User: A tryptophan sits on a strand in the site this nanobody faces. The target is a HAD-superfamily hydrolase (subfamily IA, variant 3) from Cyanophyceae.

Target: MTAGLLFDMDGVIVDSEPIHARAGAIALQRCHLSLDLAPISLQFKGRTDRDMFEYLVQHQTDTPPAEQPLLVQRLIEEKAKAFGELLAEVPLVPGVLEFLAASRQRFSALAVTTSAIRRDQAQIFQRFDLHRWFDAVITAEDIQRAKPDPEPYLKTAAAVGLDPALCWVIEDSTHGIRAAKGAGCFAVGLTTAFTAEELRHAGADVVVDSFAELAALLFARASRSDNLPV

Starting nanobody: QVQLVESGGGLVQPGGSLRLSCAASGIIGDILFAGWYRQAPGKQRELVARSIPDDDTYYADSVKGRFTISRDNDKSTVYLQMNSLKPEDTAVYYCNILLLDRRTGEIIHSWGQGTQVTVSS

Folding the sequences together gives this model.
């Protein structure tokens, strides 16, 4: 067996962007900031909360530089609390569980590579019983350089003992696609946040609109050239 | 074990043509993906053309209309016909194949070793 499948979490396994947006807004309110994350949310899709809040505090507040690290840390903490309060509202991406079941016996490894913090990742995994599917999980705490740097996918491939060139990455963000391609992985773009053209421009090798489409490509029939209808 | 043997690279004048081939042997299976990639000096490897089941093909914008991917299923061979070549097409070209092994149900991923294409000015 010579193939690995590496999943992003937010926008790929769980449809969590609306909940992250609400949690971020709550964090800003609790820190007494009247700011809107919507204008920068897509710019930071696939990156960490620290990267986003550092940018926000630096460019959209008048906070003195010496005080910025403390405010960023408080925003991260308040967002994590708010996300936990809203966790029950986070749905799975349609078709993902069926796709995981089909993949488990056909790929030598399944893993998760997320820019989310471990607290959020662990809560999602517990709610949906996801640990049974995956051989490794890399979170924000495991890396020094976030997506689009290749480090997250390099570490994930190493954690499952595979050459990155034999790994397929499933991503929904341009930063994540660039990270996957920088690591030497094969990249599947899922159009939950970006258009097919944007994902291909970032380097996606295949673009699909759903797990059903991806499953049809990978698993629909054993003998497609000679095949029967499904 | 799948073995990929690439051939057909070389030196060509601008406006010329080359035909790359990639022969897959050693496993009886269904080709789920066949792709040609290229890597120019100092750049990342990029997808040039792909073919998946049901004759779904894709071409990068930079090669669309000039390059054609095709298969010969009887020979387990994938081709890239490259016409109207430009200096910007200079790169190492790699073939990539994803197979479903009919006997085991396992997915096997393999890369060619690369073949140099040089378009001189």
């Amino acid at each position: 067996m010579t193939a690995g499948l590496l999943f992003d979490m937010d926008g790929v396994i769980v449809d969590s962007e609306p909940i992250h947006a609400r949690a971020g807004a709550i964090a800003l309110q609790r820190c007494h900031l009247s700011l809107d994350l919507a204008p920068i949310s897509l710019q930071f899709k696939g990156r960490t909360d620290r990267d986003m809040f550092e940018y926000l505090v630096q460019h959209q507040t008048d906070t003195p530089p010496a005080e910025q690290p403390l405010l960023v840390q408080r925003l991260i903490e308040e967002k994590a609390k708010a996300f936990g309060e809203l966790l029950a509202e986070v749905p799975l991406v349609p078709g993902v569980l069926e796709f995981l079941a089909a993949s488990r016996q056909r790929f030598s490894a399944l893993a998760v590579t997320t820019s989310a913090i471990r607290r959020d990742q662990a809560q999602i995994f517990q709610r949906f019983d996801l640990h049974r599917w995956f051989d490794a999980v890399i979170t924000a705490e495991d890396i020094q350089r976030a997506k689009p740097d290749p480090e997250p996918y390099l570490k994930t491939a190493a954690a499952v003992g595979l050459d990155p060139a034999l790994c397929w990455v499933i991503e929904d963000s341009t930063h994540g696609i660039r990270a996957a391609k920088g690591a030497g992985c094969f990249a599947v773009g899922l159009t939950t946040a970006f258009t097919a053209e944007e994902l291909r421009h970032a380097g996606a090798d295949v673009v699909v609109d759903s797990f059903a489409e991806l499953a049809a490509l990978l698993f629909a029939r054993a003998s497609r050239s000679d095949n029967l209808p499904v | 074990q799948v073995q990929l043997v690439e051939s057909g690279g070389g030196l060509v004048q601008p406006g010329g043509s080359l035909r790359l081939s990639c022969a897959a042997s050693g496993i009886i299976g269904d080709i789920l993906f066949a792709g040609w990639y290229r890597q120019a000096p100092g750049k990342q490897r990029e997808l040039v053309a792909r073919s998946i089941p049901d004759d779904d093909t894709y071409y990068a914008d930079s090669v669309k209309g000039r390059f054609t991917i095709s298969r010969d299923n009887d020979k387990s061979t994938v081709y890239l016909q490259m016409n109207s070549l430009k200096p910007e097409d200079t790169a190492v070209y790699y073939c990539n194949i994803l197979l479903l092994d009919r006997r085991t149900g396992e997915i096997i991923h393999s890369w060619g070793q690369g073949t140099q294409v040089t378009v001189s000015s």

How do they meet?

Reply: The complexes are computer models, so every binding outcome is a prediction rather than a measurement. With each chain numbered sequentially, that tryptophan is the target's W168, and binder L98 and H109 rest against it. Binder F33 contacts target F186 and V206, while the CDR3 backbone hydrogen-bonds to target R106.

User: Is D54→E in the binder harmful or helpful?

Reply: Harmful, the prediction suggests. D54 in CDR2 has no stable target contact, and the longer glutamate leaves no reliable pose. The contacts don't explain why.

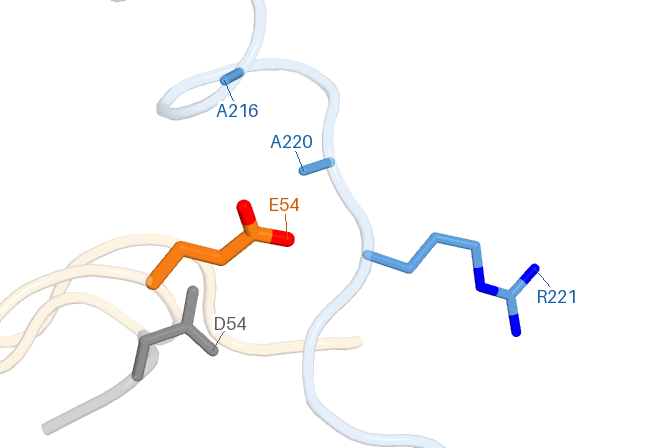
D54→E near target A216, A220 and R221, with the old side chain gray, the new one orange and target residues blue. These views use one predicted model apiece and draw its polar contacts as dashes; the text goes by what most predictions agree on, which may be fewer bonds.

User: Does the binder bind better with L100→M?

Reply: No, it is predicted to bind worse than the starting design. L100 in CDR3 only grazes target R106, R221 and A222. The methionine variant cannot be placed with confidence, so the cause is unclear.

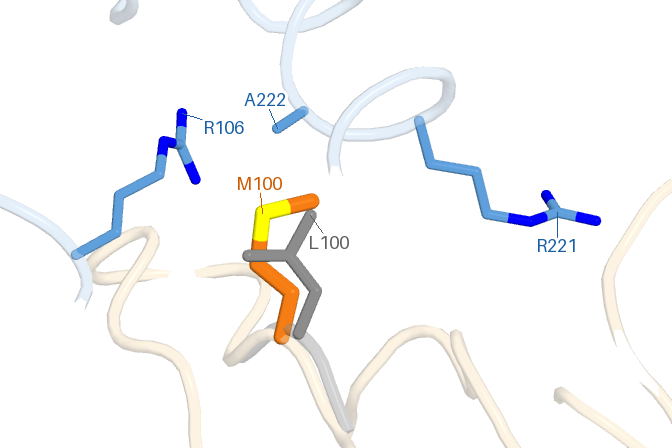
L100→M near target R106, R221 and A222.

User: Which direction does binding move with E106→T + H109→Y?

Reply: Upward in the model, making this the best design so far. Both positions are in CDR3. T106 lies against target M1, as the glutamate did. Y109 gives up histidine's hydrogen bonds to target T2 and W168, but keeps the packing on L166 and W168 and reaches F186. The larger ring may cover this hydrophobic patch better, though this round cannot separate the substitutions.

Elsewhere, binder R50 gains contact with target F186 and a salt bridge to D205, and binder D30 pairs with R224. Binder Y37 loses its hydrogen bond to D205, and I107 leaves target F219.

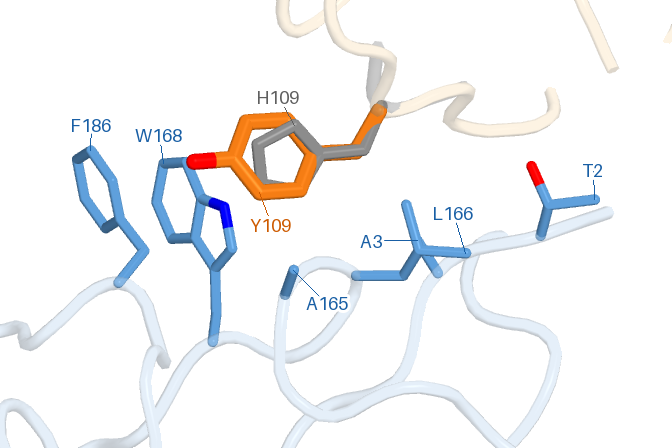
H109→Y with target L166, W168 and F186 among its neighbors.

User: What is your verdict on F33→Y: help, hindrance or neither?

Reply: A large predicted hindrance. F33 in CDR1 now nestles among target W168, F186, V206, L217 and L218. Tyrosine yields no dependable pose, perhaps because its hydroxyl crowds this nonpolar patch or lacks a partner there.

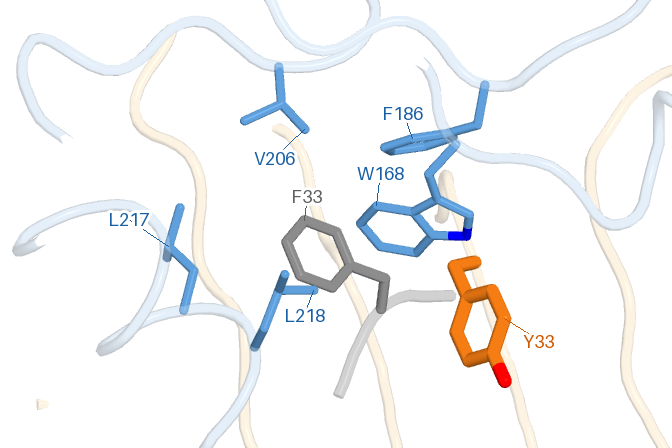
F33→Y amid target W168, F186, V206, L217 and L218.

User: Is binding worse after G105→D than in the best design so far?

Reply: No, it is predicted to be better, and the substitution is kept. G105 in CDR3 offers target R106 a backbone hydrogen bond, whereas aspartate forms a salt bridge with it. That charge pairing plausibly outweighs the loss of binder D30's bridge to target R224.

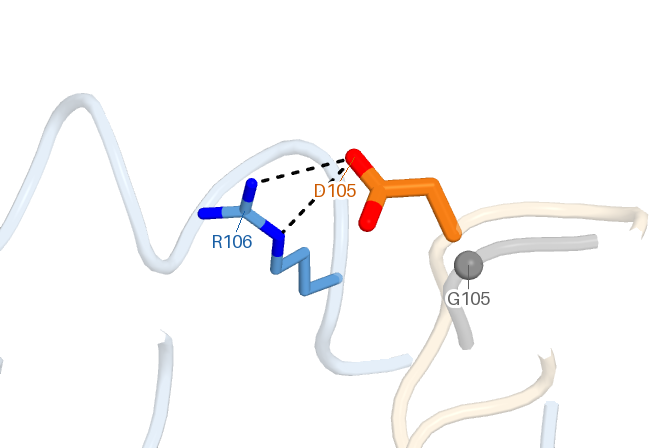
G105→D beside target R106.

User: For Y109→H, what is the direction of any change?

Reply: Sharply downward, as computed. Restoring histidine removes the tyrosine spanning target L166, W168 and F186, and no convincing pose remains. Since T106 is still present, this shows that the current design depends on Y109. The contribution of T106 remains unknown.

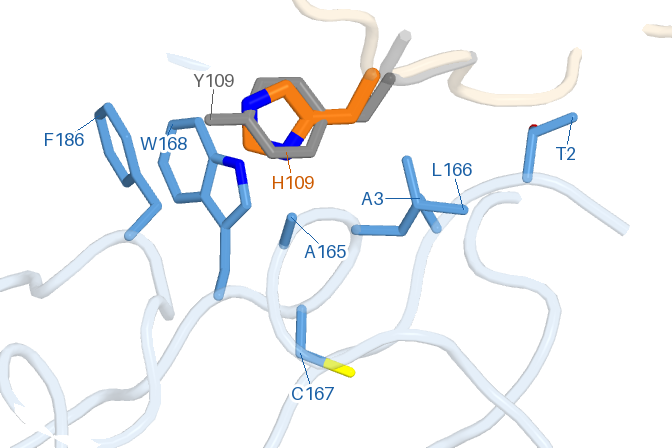
Y109→H near target L166, W168 and F186.

User: Does L98→Q harm or help?

Reply: It appears very harmful in the prediction. L98 in CDR3 presses against target W168, and with glutamine the model finds no trustworthy arrangement. A polar amide is probably a poor replacement for hydrocarbon against the indole ring.

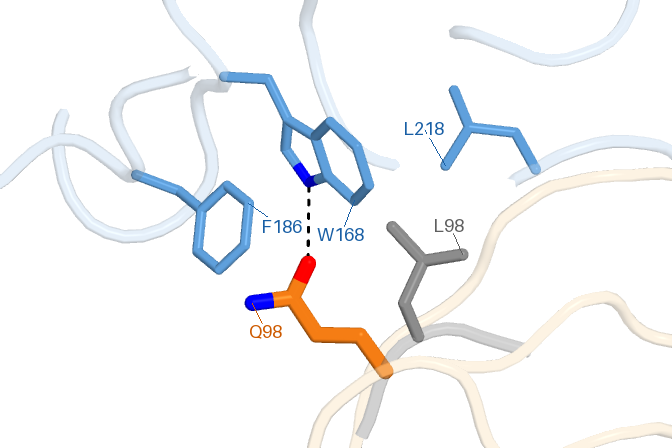
L98→Q near target W168, F186 and L218.

User: Is binding any better with F33→N?

Reply: No, it is expected to be far worse. Phenylalanine's packing on target W168, F186, V206 and L217 gives way to an uncertain pose. Asparagine is smaller and tyrosine larger, but both add polarity, which suggests this spot suits a fully nonpolar side chain.

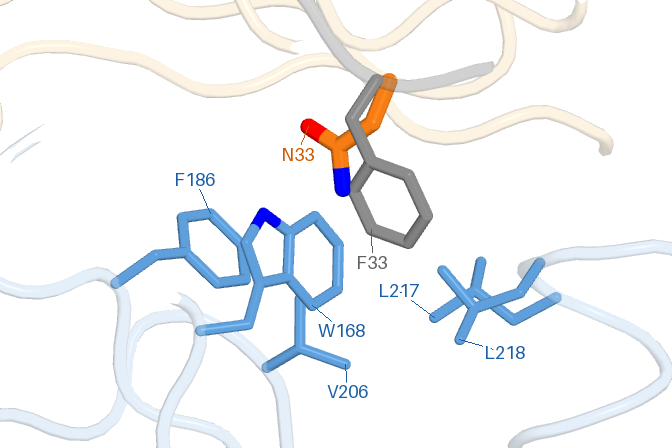
F33→N facing target W168, F186, V206, L217 and L218.

User: Which way does S110→F move binding?

Reply: Downward, by the prediction. S110 in CDR3 just brushes target L166, and phenylalanine makes no lasting contact. The ring may simply add exposed hydrophobic surface.

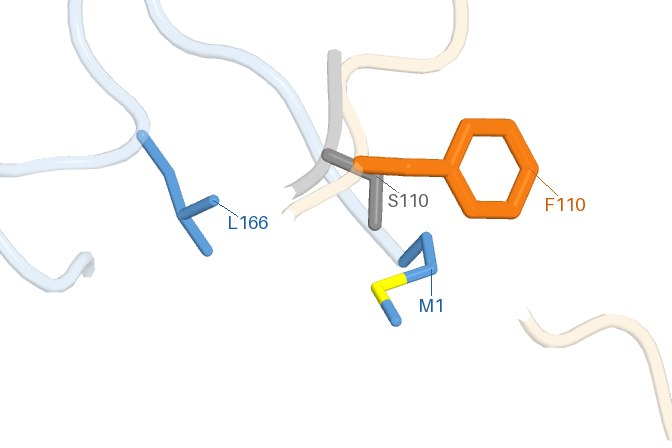
S110→F near target M1 and L166.

User: Would you call Y109→E a help, a hindrance or neither?

Reply: A major hindrance in the model. Tyrosine's contacts with target L166, W168 and F186 go, with no credible pose to replace them. Glutamate would bring charge to a hydrophobic surface and, like histidine, probably covers too little of it.

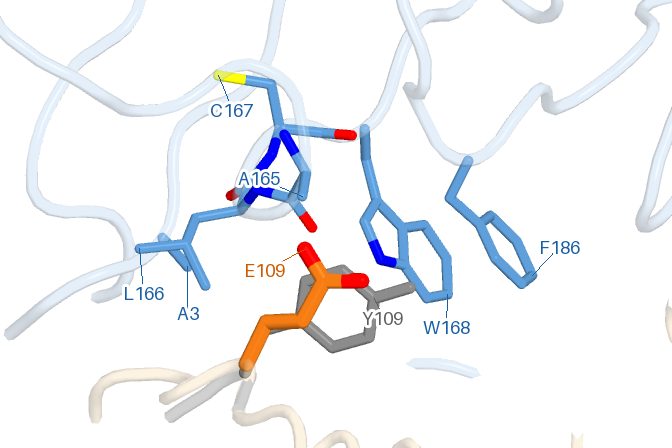
Y109→E, laid onto the earlier design's pose, near target L166, W168 and F186.

User: Does L100→M, made now, leave a worse binder than the best design so far?

Reply: No, predicted binding improves, and M100 is carried forward. Leucine has no persistent contact in this design, while methionine lies against target R106 and F219. Its flexible chain can suit both an aromatic ring and arginine's hydrocarbon stem.

The same substitution fares worse in the starting design, so its benefit appears to depend on D105, T106 or Y109, perhaps through how they position the loop.

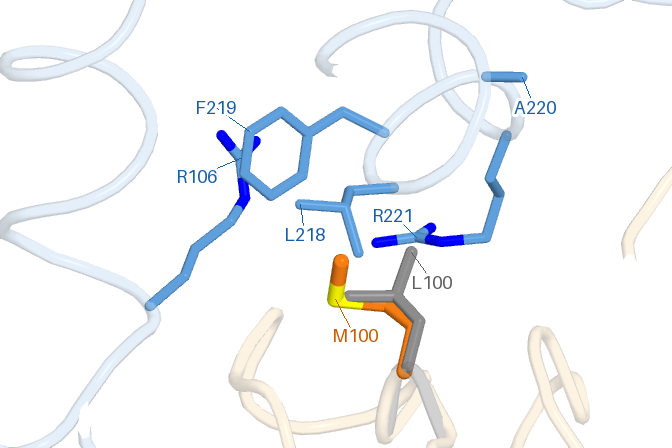
L100→M with target R106 and F219 among the nearby residues.

User: For D101→S, is there a change in either direction?

Reply: Essentially none is predicted, so D101 stays. Neither side chain engages the target steadily from this CDR3 position, which may be why losing the charge matters little.

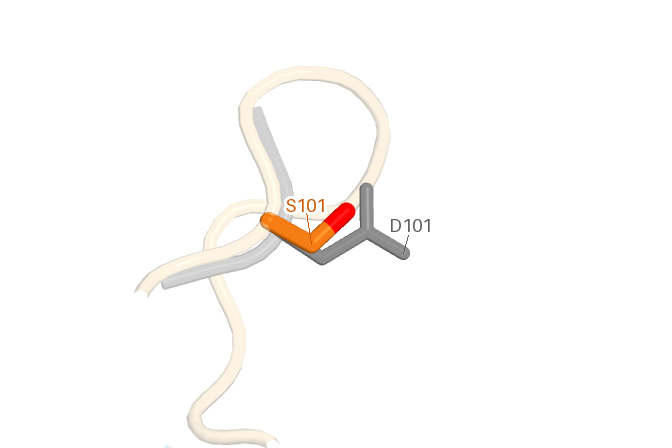
D101→S, with no target residue close enough to draw.

User: Is L32→F helpful or harmful?

Reply: Very harmful, judging by the model. L32 in CDR1 rests on target L218. Phenylalanine also reaches W168 and L217, but the pose shifts and binder F33 loses L217. The bulkier ring may displace its neighbor, and a new salt bridge from binder R71 to target D226 does not appear to compensate.

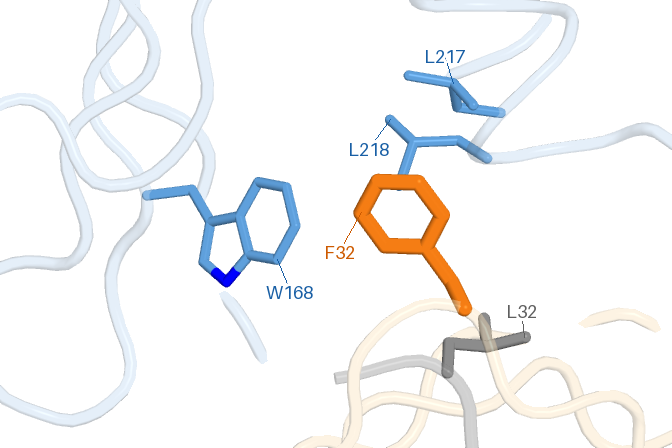
L32→F near target W168, L217 and L218.

User: Does D54→E give better binding in the current design?

Reply: No, the prediction is again worse. Aspartate still has no steady partner, and glutamate only skims target S223. The binder shifts, bringing its S70 against target N227, but these contacts give no clear reason for the decline.

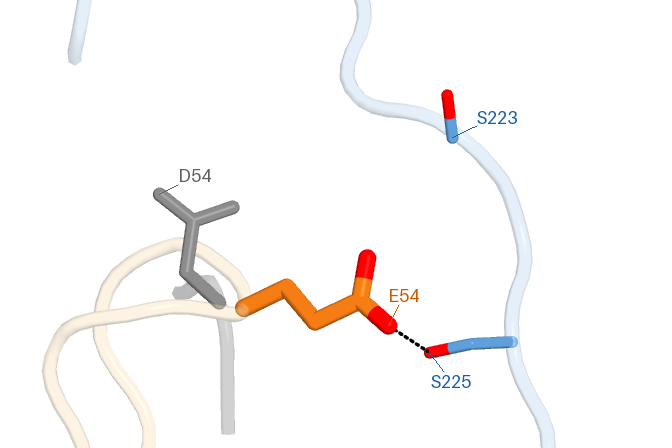
D54→E near target S223 and S225.

User: Where does I108→Y take binding?

Reply: Steeply downward in the prediction. I108 in CDR3 has no consistent contact, while tyrosine meets target T2. The pose moves: binder I107 regains target F219, but M100 loses target R106. Accommodating the ring may pull the loop out of a better fit.

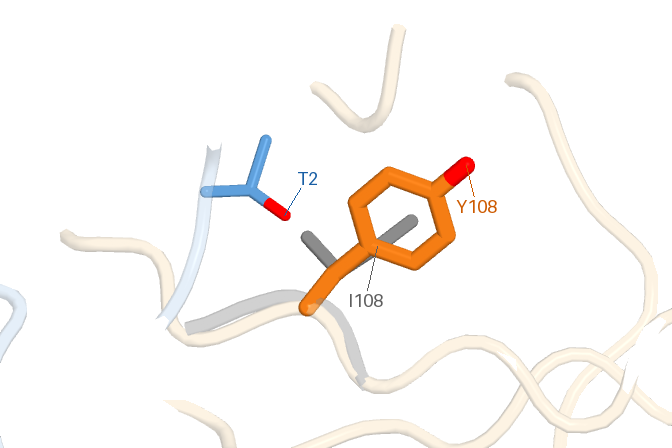
I108→Y beside target T2.

User: Which design comes out best overall?

Reply: The one carrying L100→M + G105→D + E106→T + H109→Y. It is predicted to bind far better than the start, with moderate confidence in the modeled interface.

Final sequence: QVQLVESGGGLVQPGGSLRLSCAASGIIGDILFAGWYRQAPGKQRELVARSIPDDDTYYADSVKGRFTISRDNDKSTVYLQMNSLKPEDTAVYYCNILLMDRRTDTIIYSWGQGTQVTVSS

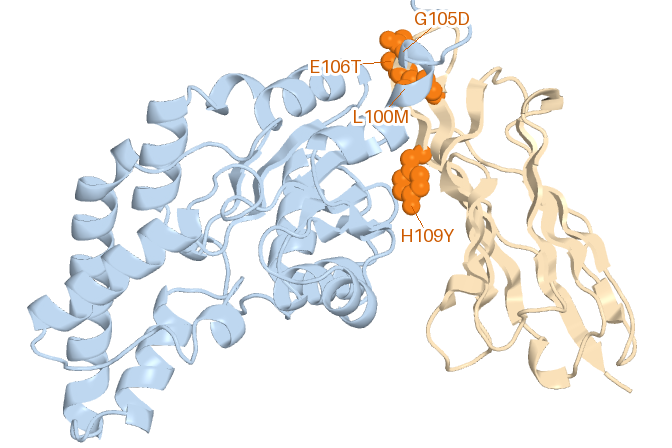
The final complex, with the target pale blue, the binder pale orange and side chains that differ from the start as orange spheres.

User: What does this target want from a binder?

Reply: The predictions favor close hydrophobic cover of target W168 and its neighbors L166, F186, V206, L217 and L218. On the binder, that means phenylalanine at 33, tyrosine at 109 and leucines at 32 and 98.

Around target R106, they favor an acidic residue at binder 105 and, with the other retained substitutions present, methionine at 100, which also reaches F219. The model also has binder I107 bonding backbone to backbone with R106, and binder R50 and D30 pairing with target D205 and R221, though no round tests those positions.

They disfavor added polarity at binder 33 or 98, histidine or glutamate at 109, glutamate at 54, and bulky rings at 32, 108 or 110. Extra contacts are a poor guide when they come with a shift away from the existing fit.